An antibody Fv against a cysteine-rich CPCC domain protein

The target is a cysteine-rich CPCC domain-containing protein from Sphingomonadales, shown here as a sequence that may be one domain of it: MSHDAPFKRCCPCCDNRTLDEHADYEICPVCFWEDDGQDDESANEIWGGANGDISLTAARQNYIRIGAADPKNLRHVRAPTEAEAAR

The binder is an antibody Fv, a VH and a VL, with H: and L: marking its chains and residues numbered sequentially along each. Starting design: VH: QVQLKESGPGLVAPSQSLSITCTVSGFSLTRAAFNWVRQPPEKGLEWLGMIWFDGNTNYNSALKSRLSITKDNSKSQVFLKMNSLQTDDTARYYCAMVYDGDGFHYWGQGTLVTVSA VL: NIMMTQSPSSLAVSAGEKVTMSCKSSQSLLDEEVELIALAWYQQKPGQSPKLLIYWASRRYSGVPDRFTGSGSGTDFTLTINSVQTEDLAVYYCHQSLSGHTFGGGTKLEIK

This is the structural model for those sequences.
């Protein structure tokens, strides 16, 4: 089963394998970050949109602390599956 | 799979310094926070301090003057330094990882440090 | 500066019995910014590292059997084991993460 599935891409916020496409405005189902194309070089910037006024750096700290990119989305997040958390 | 392994000196004389290394595999140090916790023989757990993904640290206020936590992201290593050891610093020293808002769910096996003359 | 007090320090029960153990904090563990309770429970079997059981006071960590239940709020917390199994022999620690980190003194569970 796991050997038949395409490799998912890592979410830039939570690093779980939850995204199909790079920078396609997909919302990570684990941490609820919108993948707007922010990366390590732009991580301190605020790009807006669904992420509001949260930079990727702030979202990463929030995920470590509470399991969500933004506290406002706590009701929407979930634990990663074993496949999503695989490194 | 995520694994943490502590390595330290085993035996240390009083008044000397302790250095312990936590080697992390299966996870990037830039996406987690790492904690040091010790446990004296047949006693409870005592948190020593932590280092965040960006290098910021927090310490147990009672031990702060003797502790330094650092890391090397490229080597996947977290370091604990503790100065001015006394015999009551004898303990098993653990590193533990916070990843996703849960408590400390990845722990190393711990390394025993004995402080004796 | 948050103190954590566990009781009892030890207890012994027969397999199949229900066990409760208490953890009290010197101040509320509610993080009002996010409305989460910064309280966790750990199990440490003899010769092993601690293992996470419960986080946010009542959420079971992945793989933890459903006989383990965390409850409580404010300053008073309880870990309940509904039907104790022989492999549950361990010391149980509560842990606050609201301000720094503090572990309770532990409750040792023995099986008669």
């Amino acid at each position: 089963m796991s050997h038949d599935a395409p490799f998912k891409r890592c979410c830039p916020c939570c690093d779980n394998r939850t995204l199909d496409e790079h920078a396609d405005y997909e919302i990570c189902p684990v941490c609820f970050w919108e993948d707007d194309g922010q990366d390590d070089e732009s991580a301190n910037e605020i790009w807006g949109g669904a992420n509001g006024d949260i930079s990727l750096t702030a979202a990463r700290q929030n995920y470590i602390r509470i399991g969500a990119a933004d506290p406002k989305n706590l009701r929407h997040v979930r634990a990663p599956t074993e496949a999503e958390a695989a490194r | 799979q995520v694994q943490l392994k502590e390595s330290g000196p085993g035996l240390v004389a009083p008044s000397q310094s302790l250095s312990i290394t936590c080697t992390v595999s299966g996870f990037s140090l830039t996406r987690a926070a790492f904690n040091w916790v010790r446990q004296p023989p047949e006693k409870g757990l005592e948190w020593l301090g932590m280092i965040w993904f960006d290098g910021n640290t927090n310490y147990n206020s009672a031990l702060k003057s003797r502790l330094s936590i650092t890391k090397d992201n490229s080597k996947s290593q977290v370091f604990l330094k503790m100065n001015s050891l006394q015999t009551d610093d004898t303990a098993r020293y653990y590193c533990a990882m916070v990843y996703d808002g849960d408590g400390f769910h990845y722990w190393g096996q711990g390394t025993l440090v004995t402080v004796s003359a | 500066n948050i103190m954590m007090t566990q009781s009892p320090s030890s207890l012994a029960v027969s397999a199949g019995e229900k066990v409760t153990m208490s953890c009290k904090s010197s101040q509320s563990l509610l993080d009002e910014e996010v409305e989460l309770i910064a309280l966790a429970w750990y199990q440490q079997k003899p010769g092993q590292s601690p293992k996470l059981l419960i986080y946010w006071a009542s959420r079971r960590y992945s793989g933890v059997p459903d006989r383990f239940t965390g409850s409580g709020s404010g300053t008073d917390f309880t870990l309940t084991i509904n039907s104790v199994q022989t492999e549950d022999l361990a010391v149980y620690y509560c842990h606050q993460s609201l301000s720094g980190h503090t572990f309770g003194g532990g409750t040792k569970l023995e099986i008669k």

Computation, not experiment, supplies every structure and every binding effect described here. The site on the target combines a helical stretch (T57, R60, Q61, Y63, I64, R65, I66), L74 from another helix, and loops holding C11 to D15, D40, G67, P71 and R87. It offers greasy patches around I64 and I66, positive charge at R60, R65 and R87, and negative charge at D15 and D40. In the starting model, H:R31 pairs with target D15, H:W52 and H:F53 cover target Q61 and I64, L:D31 and L:E33 pair with target R65, and L:V34, L:L36 and L:W56 line the greasy patch around I66 and L74. The baseline is always the best design so far, and each variant is compared with it.

1. Problem: Sort this pair, G to E at position H:26 and E to R at position L:33, into one of three bins: stronger binder, weaker binder, or no change. H:G26 only grazes target R87, while L:E33 forms a salt bridge with target R65.

Solution: Weaker binder, by prediction, so the baseline stays. The model gives no reliable placement for either new side chain. At L:33, a likely factor is that the substitution sets a positive charge where a negative one had faced target R65, though the pair is not separated.

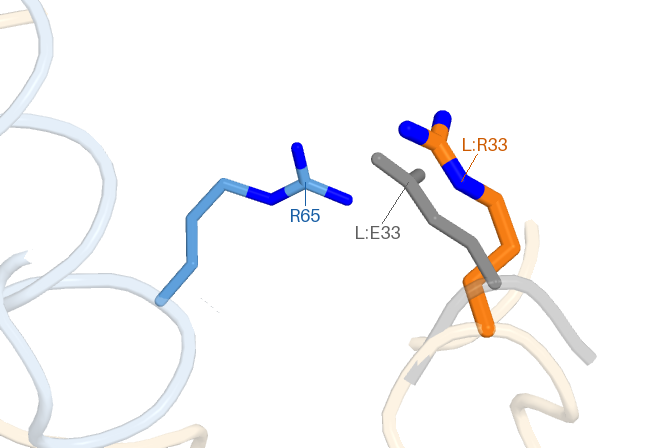
Old side chain in gray, new one in orange and target in blue: E to R at position L:33, with target R65. Dashes in these pictures mark polar contacts in a single prediction; the text goes by what most predictions agree on, which may be fewer bonds.

2. Problem: Would it be possible to say how binding shifts, if at all, when four substitutions arrive together: G to I at H:26, F to Y at H:53, D to E at H:100 and D to E at L:31? H:G26 brushes target R87, H:F53 lies against T57, Q61 and I64, H:D100 rests on Y63, and L:D31 pairs with R65.

Solution: It is predicted to shift downward, and the baseline is kept. No trustworthy new contacts emerge. Three of the changes are chemically mild, so the contacts do not show which one does the harm.

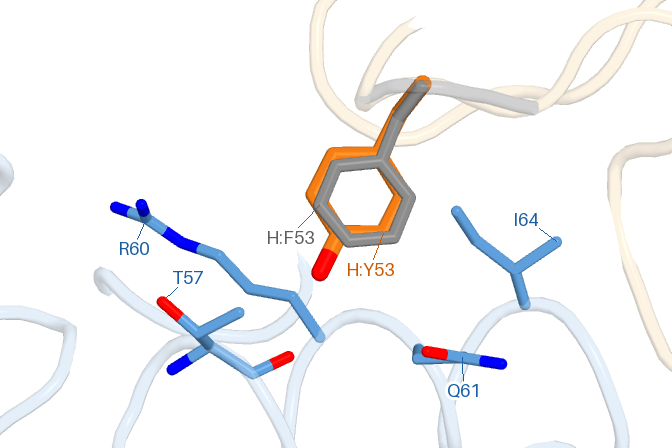
F to Y at position H:53, laid onto the earlier design's pose, with target T57, R60, Q61 and I64.

3. Problem: What is the best estimate of whether G to A at position H:101 strengthens, weakens or preserves binding to the target? This glycine has no side chain; its backbone hydrogen-bonds with the backbone of target Y63 and I64.

Solution: Weakens, by this computed estimate; the baseline is unchanged. The new residue cannot be placed with confidence. Even one added methyl group may be unwelcome where two backbones meet this closely, and here the substitution stands alone.

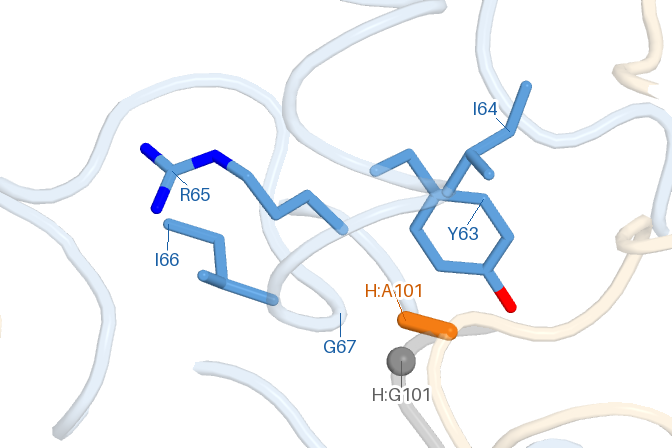
G to A at position H:101, with target Y63, I64, R65, I66 and G67.

4. Problem: Predict the consequence of A to M at position H:32 for target engagement. The alanine makes only slight contact with target I64.

Solution: Probably weaker engagement, and the baseline holds. The modelled position of the methionine is too uncertain to read. Its side chain is greasy, which should suit I64, so its greater size is the likelier problem.

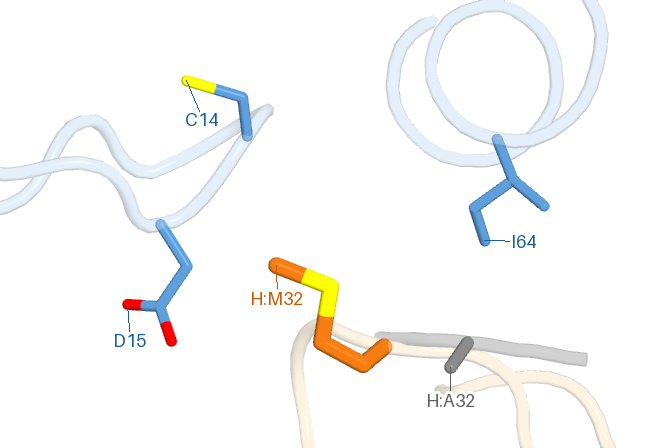
A to M at position H:32, with target C14, D15 and I64.

5. Problem: How would one describe the impact of G to K at H:26, R to Q at H:31, Y to F at H:99 and V to S at L:34, made together? H:G26 skims target R87. H:R31 lies against D15 and forms a salt bridge with it, but sits near the like charge of R60. H:Y99 lightly touches Y63 and I64, and L:V34 packs against I66, P71 and L74.

Solution: Negative, most likely, by prediction; the baseline is retained. The variant's contacts cannot be read reliably. Losing the charge pair with D15 and putting a polar serine among greasy neighbors are both plausible costs, but their shares are unknown.

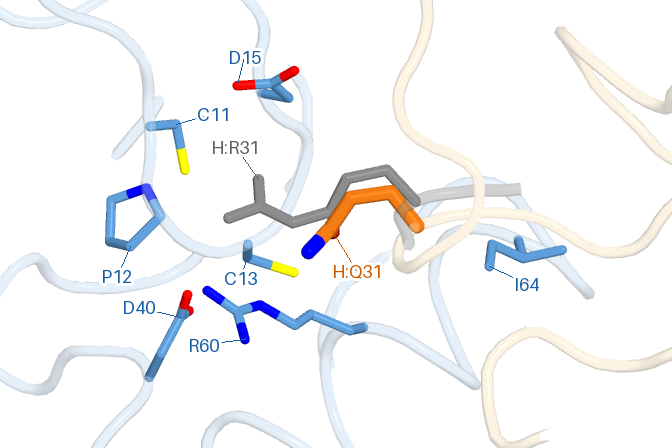
R to Q at position H:31, laid onto the earlier design's pose, with target C11, P12, C13, D15, D40, R60 and I64.

6. Problem: Briefly: A to W at position H:32 with V to L at position L:34, and binding? H:A32 just reaches target I64, and L:V34 sits against I66, P71 and L74.

Solution: Impairs it, according to the model, and the baseline does not move. Neither new side chain has a dependable position. Tryptophan is far bulkier than alanine, so crowding at H:32 is again a fair suspicion, though the leucine may contribute.

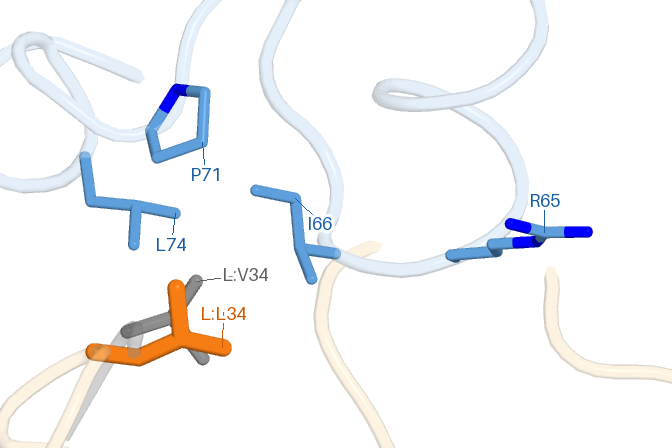
V to L at position L:34, with target R65, I66, P71 and L74.

7. Problem: Sort R to Y at position H:31 into one of three bins: stronger binder, weaker binder, or no change. The arginine packs against target D15 and pairs with its charge, yet lies close to the positive charge of R60.

Solution: Stronger binder, by prediction, and this variant becomes the baseline. The tyrosine still packs against D15, although the salt bridge is gone. One likely reason is that an uncharged aromatic ring keeps the contact without setting positive charge beside R60.

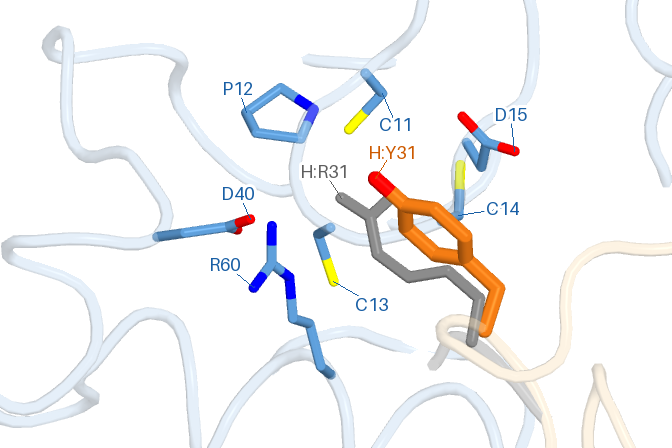
R to Y at position H:31, with target C11, P12, C13, C14, D15, D40 and R60.

8. Problem: Would it be possible to say how binding shifts, if at all, with Y to L at position H:99? The tyrosine makes only light contact with target Y63 and I64.

Solution: It is predicted to shift sharply downward, so the baseline remains. The leucine has no confident placement. It lacks both the aromatic ring and the hydroxyl group, and the size of the drop suggests this tyrosine matters more than its light contacts imply.

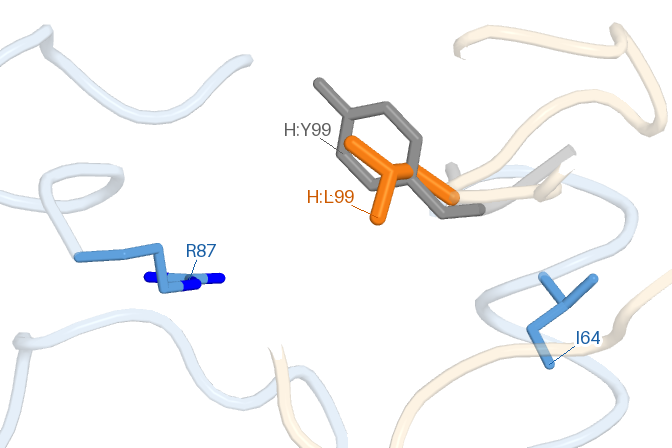
Y to L at position H:99, with target I64 and R87.

9. Problem: What is the best estimate of whether V to I at position L:34 strengthens, weakens or preserves binding? In the current baseline the valine packs against target I66 and P71.

Solution: Roughly preserves it, by this computed estimate, and the baseline stands. The isoleucine holds I66 and P71 and adds L74, while neighboring L:L36 gives up its own contact with L74. The two side chains are alike in character, and the gain and loss appear to offset.

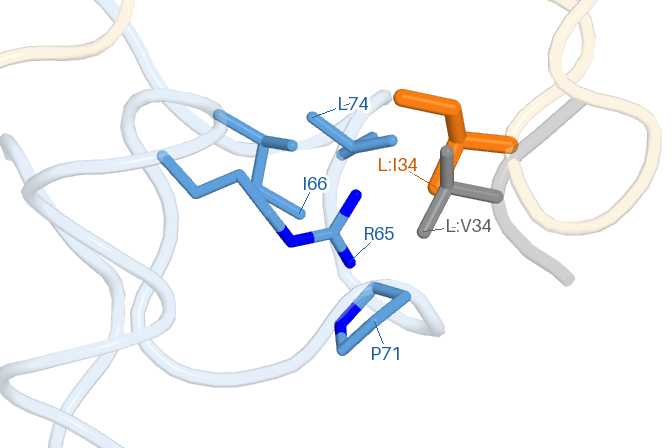
V to I at position L:34, with target R65, I66, P71 and L74.

10. Problem: Predict the consequence for target engagement of F to I at H:27, Y to V at H:31, G to D at H:101 and V to A at L:34, all at once. H:F27 packs against target R87, H:Y31 against D15, and L:V34 against I66 and P71; H:G101 shares a backbone hydrogen bond with I64.

Solution: Probably much weaker engagement; the baseline is untouched. No new contact can be trusted. Two aromatic rings vanish and the glycine gains a charged side chain, any of which could hurt, but the variant cannot apportion the loss.

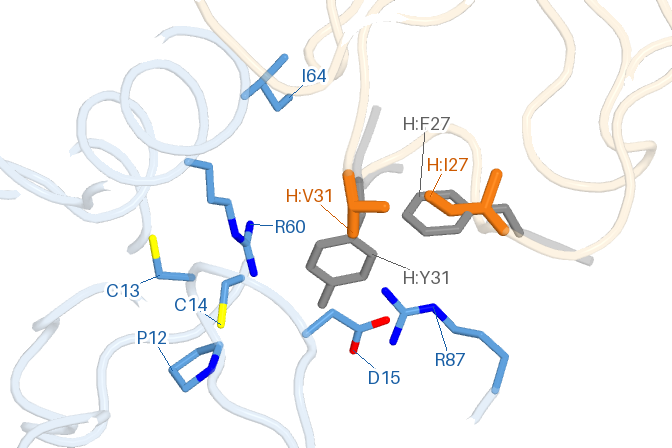
Y to V at position H:31 and F to I at position H:27, laid onto the earlier design's pose, with target P12, C13, C14, D15, R60, I64 and R87.

11. Problem: How would one describe the impact of F to P at H:53 together with N to T at H:56? The phenylalanine packs against target R60, Q61 and I64; the asparagine has no steady target contact.

Solution: Strongly positive, most likely, by prediction, and the pair joins the baseline. H:P53 keeps Q61 and I64, while H:T56 still touches nothing steadily. H:T30 and H:Y31 now pack against R60, and the backbone of H:D54 hydrogen-bonds to Q61; L:V34 loses P71. The smaller proline may let its neighbors come closer, though the threonine's share is unresolved.

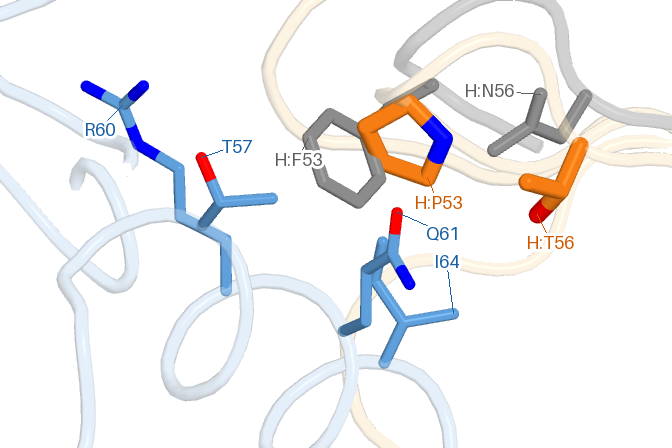
F to P at position H:53 and N to T at position H:56, with target T57, R60, Q61 and I64.

12. Problem: Briefly: A to K at position H:32, and binding? The alanine still makes only faint contact with target I64.

Solution: Impairs it badly, the model predicts, so the baseline stays. The lysine does gain a hydrogen bond to the backbone of target C14, and H:Y99 gains one to N16. Against that, H:T30 loses R60, H:Y31 trades C13 for P12, and L:E33 loses its salt bridge with R65. A long side chain in a small space probably disturbs more than its new bond repays.

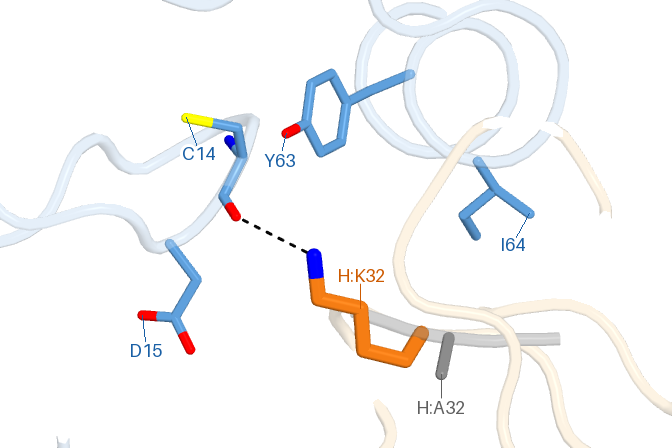
A to K at position H:32, with target C14, D15, Y63 and I64.

13. Problem: Sort V to E at position H:98 into one of three bins: stronger binder, weaker binder, or no change. The valine packs against target I64.

Solution: Weaker binder, by prediction; the baseline is kept. The glutamate still packs against I64, and H:A33 and L:V34 pick up I64 and P71. However, H:T30 and H:Y31 lose their contacts with R60. A charged group is probably a poor partner for greasy I64.

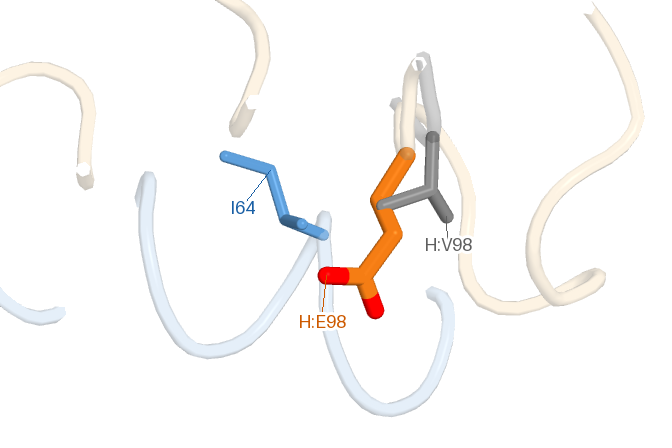
V to E at position H:98, with target I64.

14. Problem: Would it be possible to say how binding shifts, if at all, with V to T at H:98, D to S at H:102, H to S at H:105 and L to M at L:36? H:V98 packs against target I64 and L:L36 against L74; the other two have no steady target contact.

Solution: It is predicted to shift upward, and all four substitutions enter the baseline. H:T98 still packs against I64 and L:M36 against L74, while both serines stay clear of the target. These contacts do not explain the gain, and no single change can claim it.

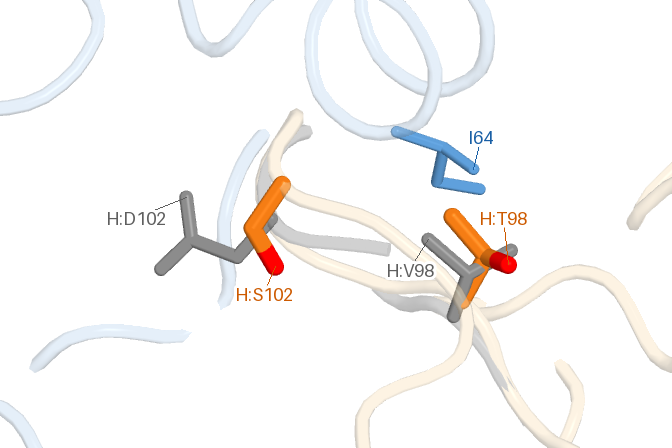
V to T at position H:98 and D to S at position H:102, with target I64.

15. Problem: What is the best estimate of whether Y to R at H:31, Y to R at H:99, D to N at H:100 and E to L at L:33 strengthen, weaken or preserve binding? H:Y31 packs against target C13, D15 and R60 and hydrogen-bonds to R60. H:Y99 grazes Y63 and I64, H:D100 packs against Y63, and L:E33 pairs with R65 and packs against P71.

Solution: Weakens it greatly, by this computed estimate; the baseline remains. There are new contacts: H:R31 pairs with D15 and D40, H:R99 hydrogen-bonds to N16 and to the backbone of D15 and A85, and H:N100 hydrogen-bonds to Y63. But the arginines lie near the like charges of R60 and R87, and L:L33 has no steady contact. Charge repulsion and the lost R65 pair are likely costs, in unknown proportion.

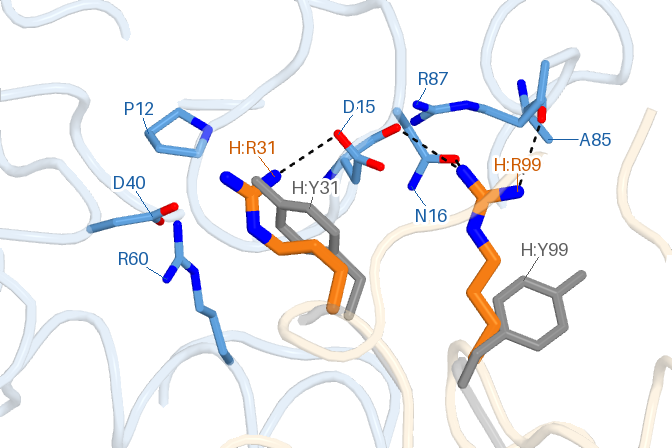
Y to R at positions H:31 and H:99, with target P12, D15, N16, D40, R60, A85 and R87.

16. Problem: Predict the consequence of P to G at position H:53 for target engagement. The proline packs against target Q61 and I64.

Solution: Probably little or no change in engagement, and the baseline stays. The glycine merely grazes Q61 and I64, and H:T98 loses its packing on I64, while H:W52 gains contact with R65. Evidently the model does not need much side chain at this position.

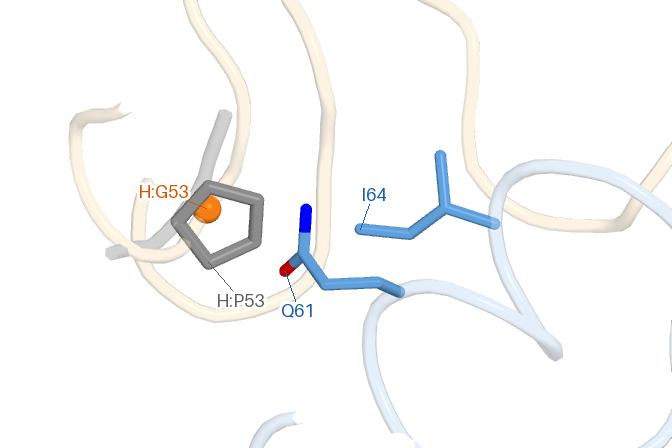
P to G at position H:53, with target Q61 and I64.

17. Problem: How would one describe the impact of G to T at position H:26 on binding? The glycine only skims target R87.

Solution: Negligible, most likely, by prediction, and the baseline is not replaced. The threonine skims R87 just as lightly. A small, uncharged side chain at the margin of the interface has little to gain or lose.

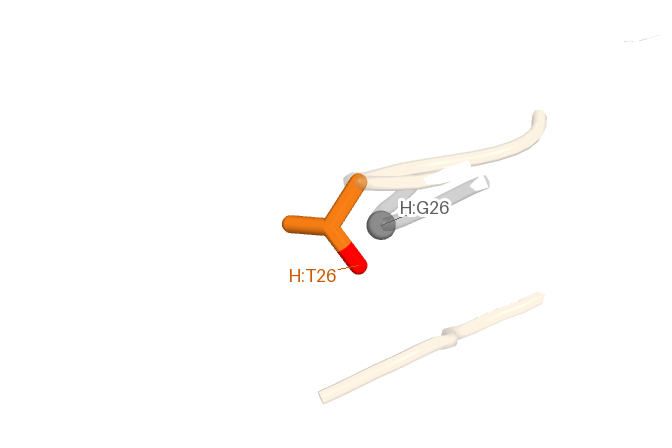
G to T at position H:26, with no target residue close enough to be drawn.

The best design overall is the variant of paragraph 14, which also carries the substitutions of paragraphs 7 and 11. It is predicted to bind far better than the start, through an interface modelled with confidence. Final design: VH: QVQLKESGPGLVAPSQSLSITCTVSGFSLTYAAFNWVRQPPEKGLEWLGMIWPDGTTNYNSALKSRLSITKDNSKSQVFLKMNSLQTDDTARYYCAMTYDGSGFSYWGQGTLVTVSA VL: NIMMTQSPSSLAVSAGEKVTMSCKSSQSLLDEEVEMIALAWYQQKPGQSPKLLIYWASRRYSGVPDRFTGSGSGTDFTLTINSVQTEDLAVYYCHQSLSGHTFGGGTKLEIK

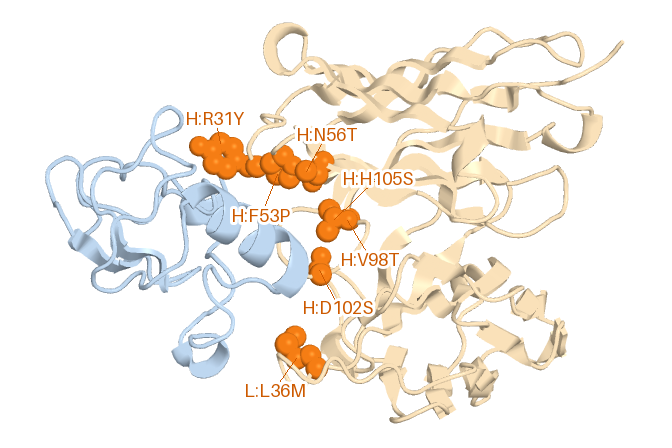
The whole final complex, target in pale blue and binder in pale orange, with the side chains that differ from the start as orange spheres.

What does this target want from a binder? The predictions favor a neutral aromatic at H:31, where Y packs against target C13, D15 and R60; R does worse alone, and Q and V appear only in weaker combinations. They favor keeping A at H:32, since M and K each weaken binding alone and W does so in company. G at H:101 is best left bare for its backbone bonds with Y63 and I64, and Y at H:99 is best kept, as L costs a great deal.

At H:53 a compact residue is enough: P arrives with a large gain shared with T at H:56, and G does about as well. Against I64, H:98 accepts T within a favorable group but not a charged E. On the light chain, L:D31 and L:E33 supply negative charge for R65; variants that replace either are weaker, though always alongside other changes. L:34 calls for a greasy side chain, with V and I equivalent, and L:36 takes L or M against L74.

The things to avoid are added positive charge near R60, R65 and R87, bulk at H:32, and any side chain at H:101. Positions at the edge, such as H:26, offer little: T there changes nothing.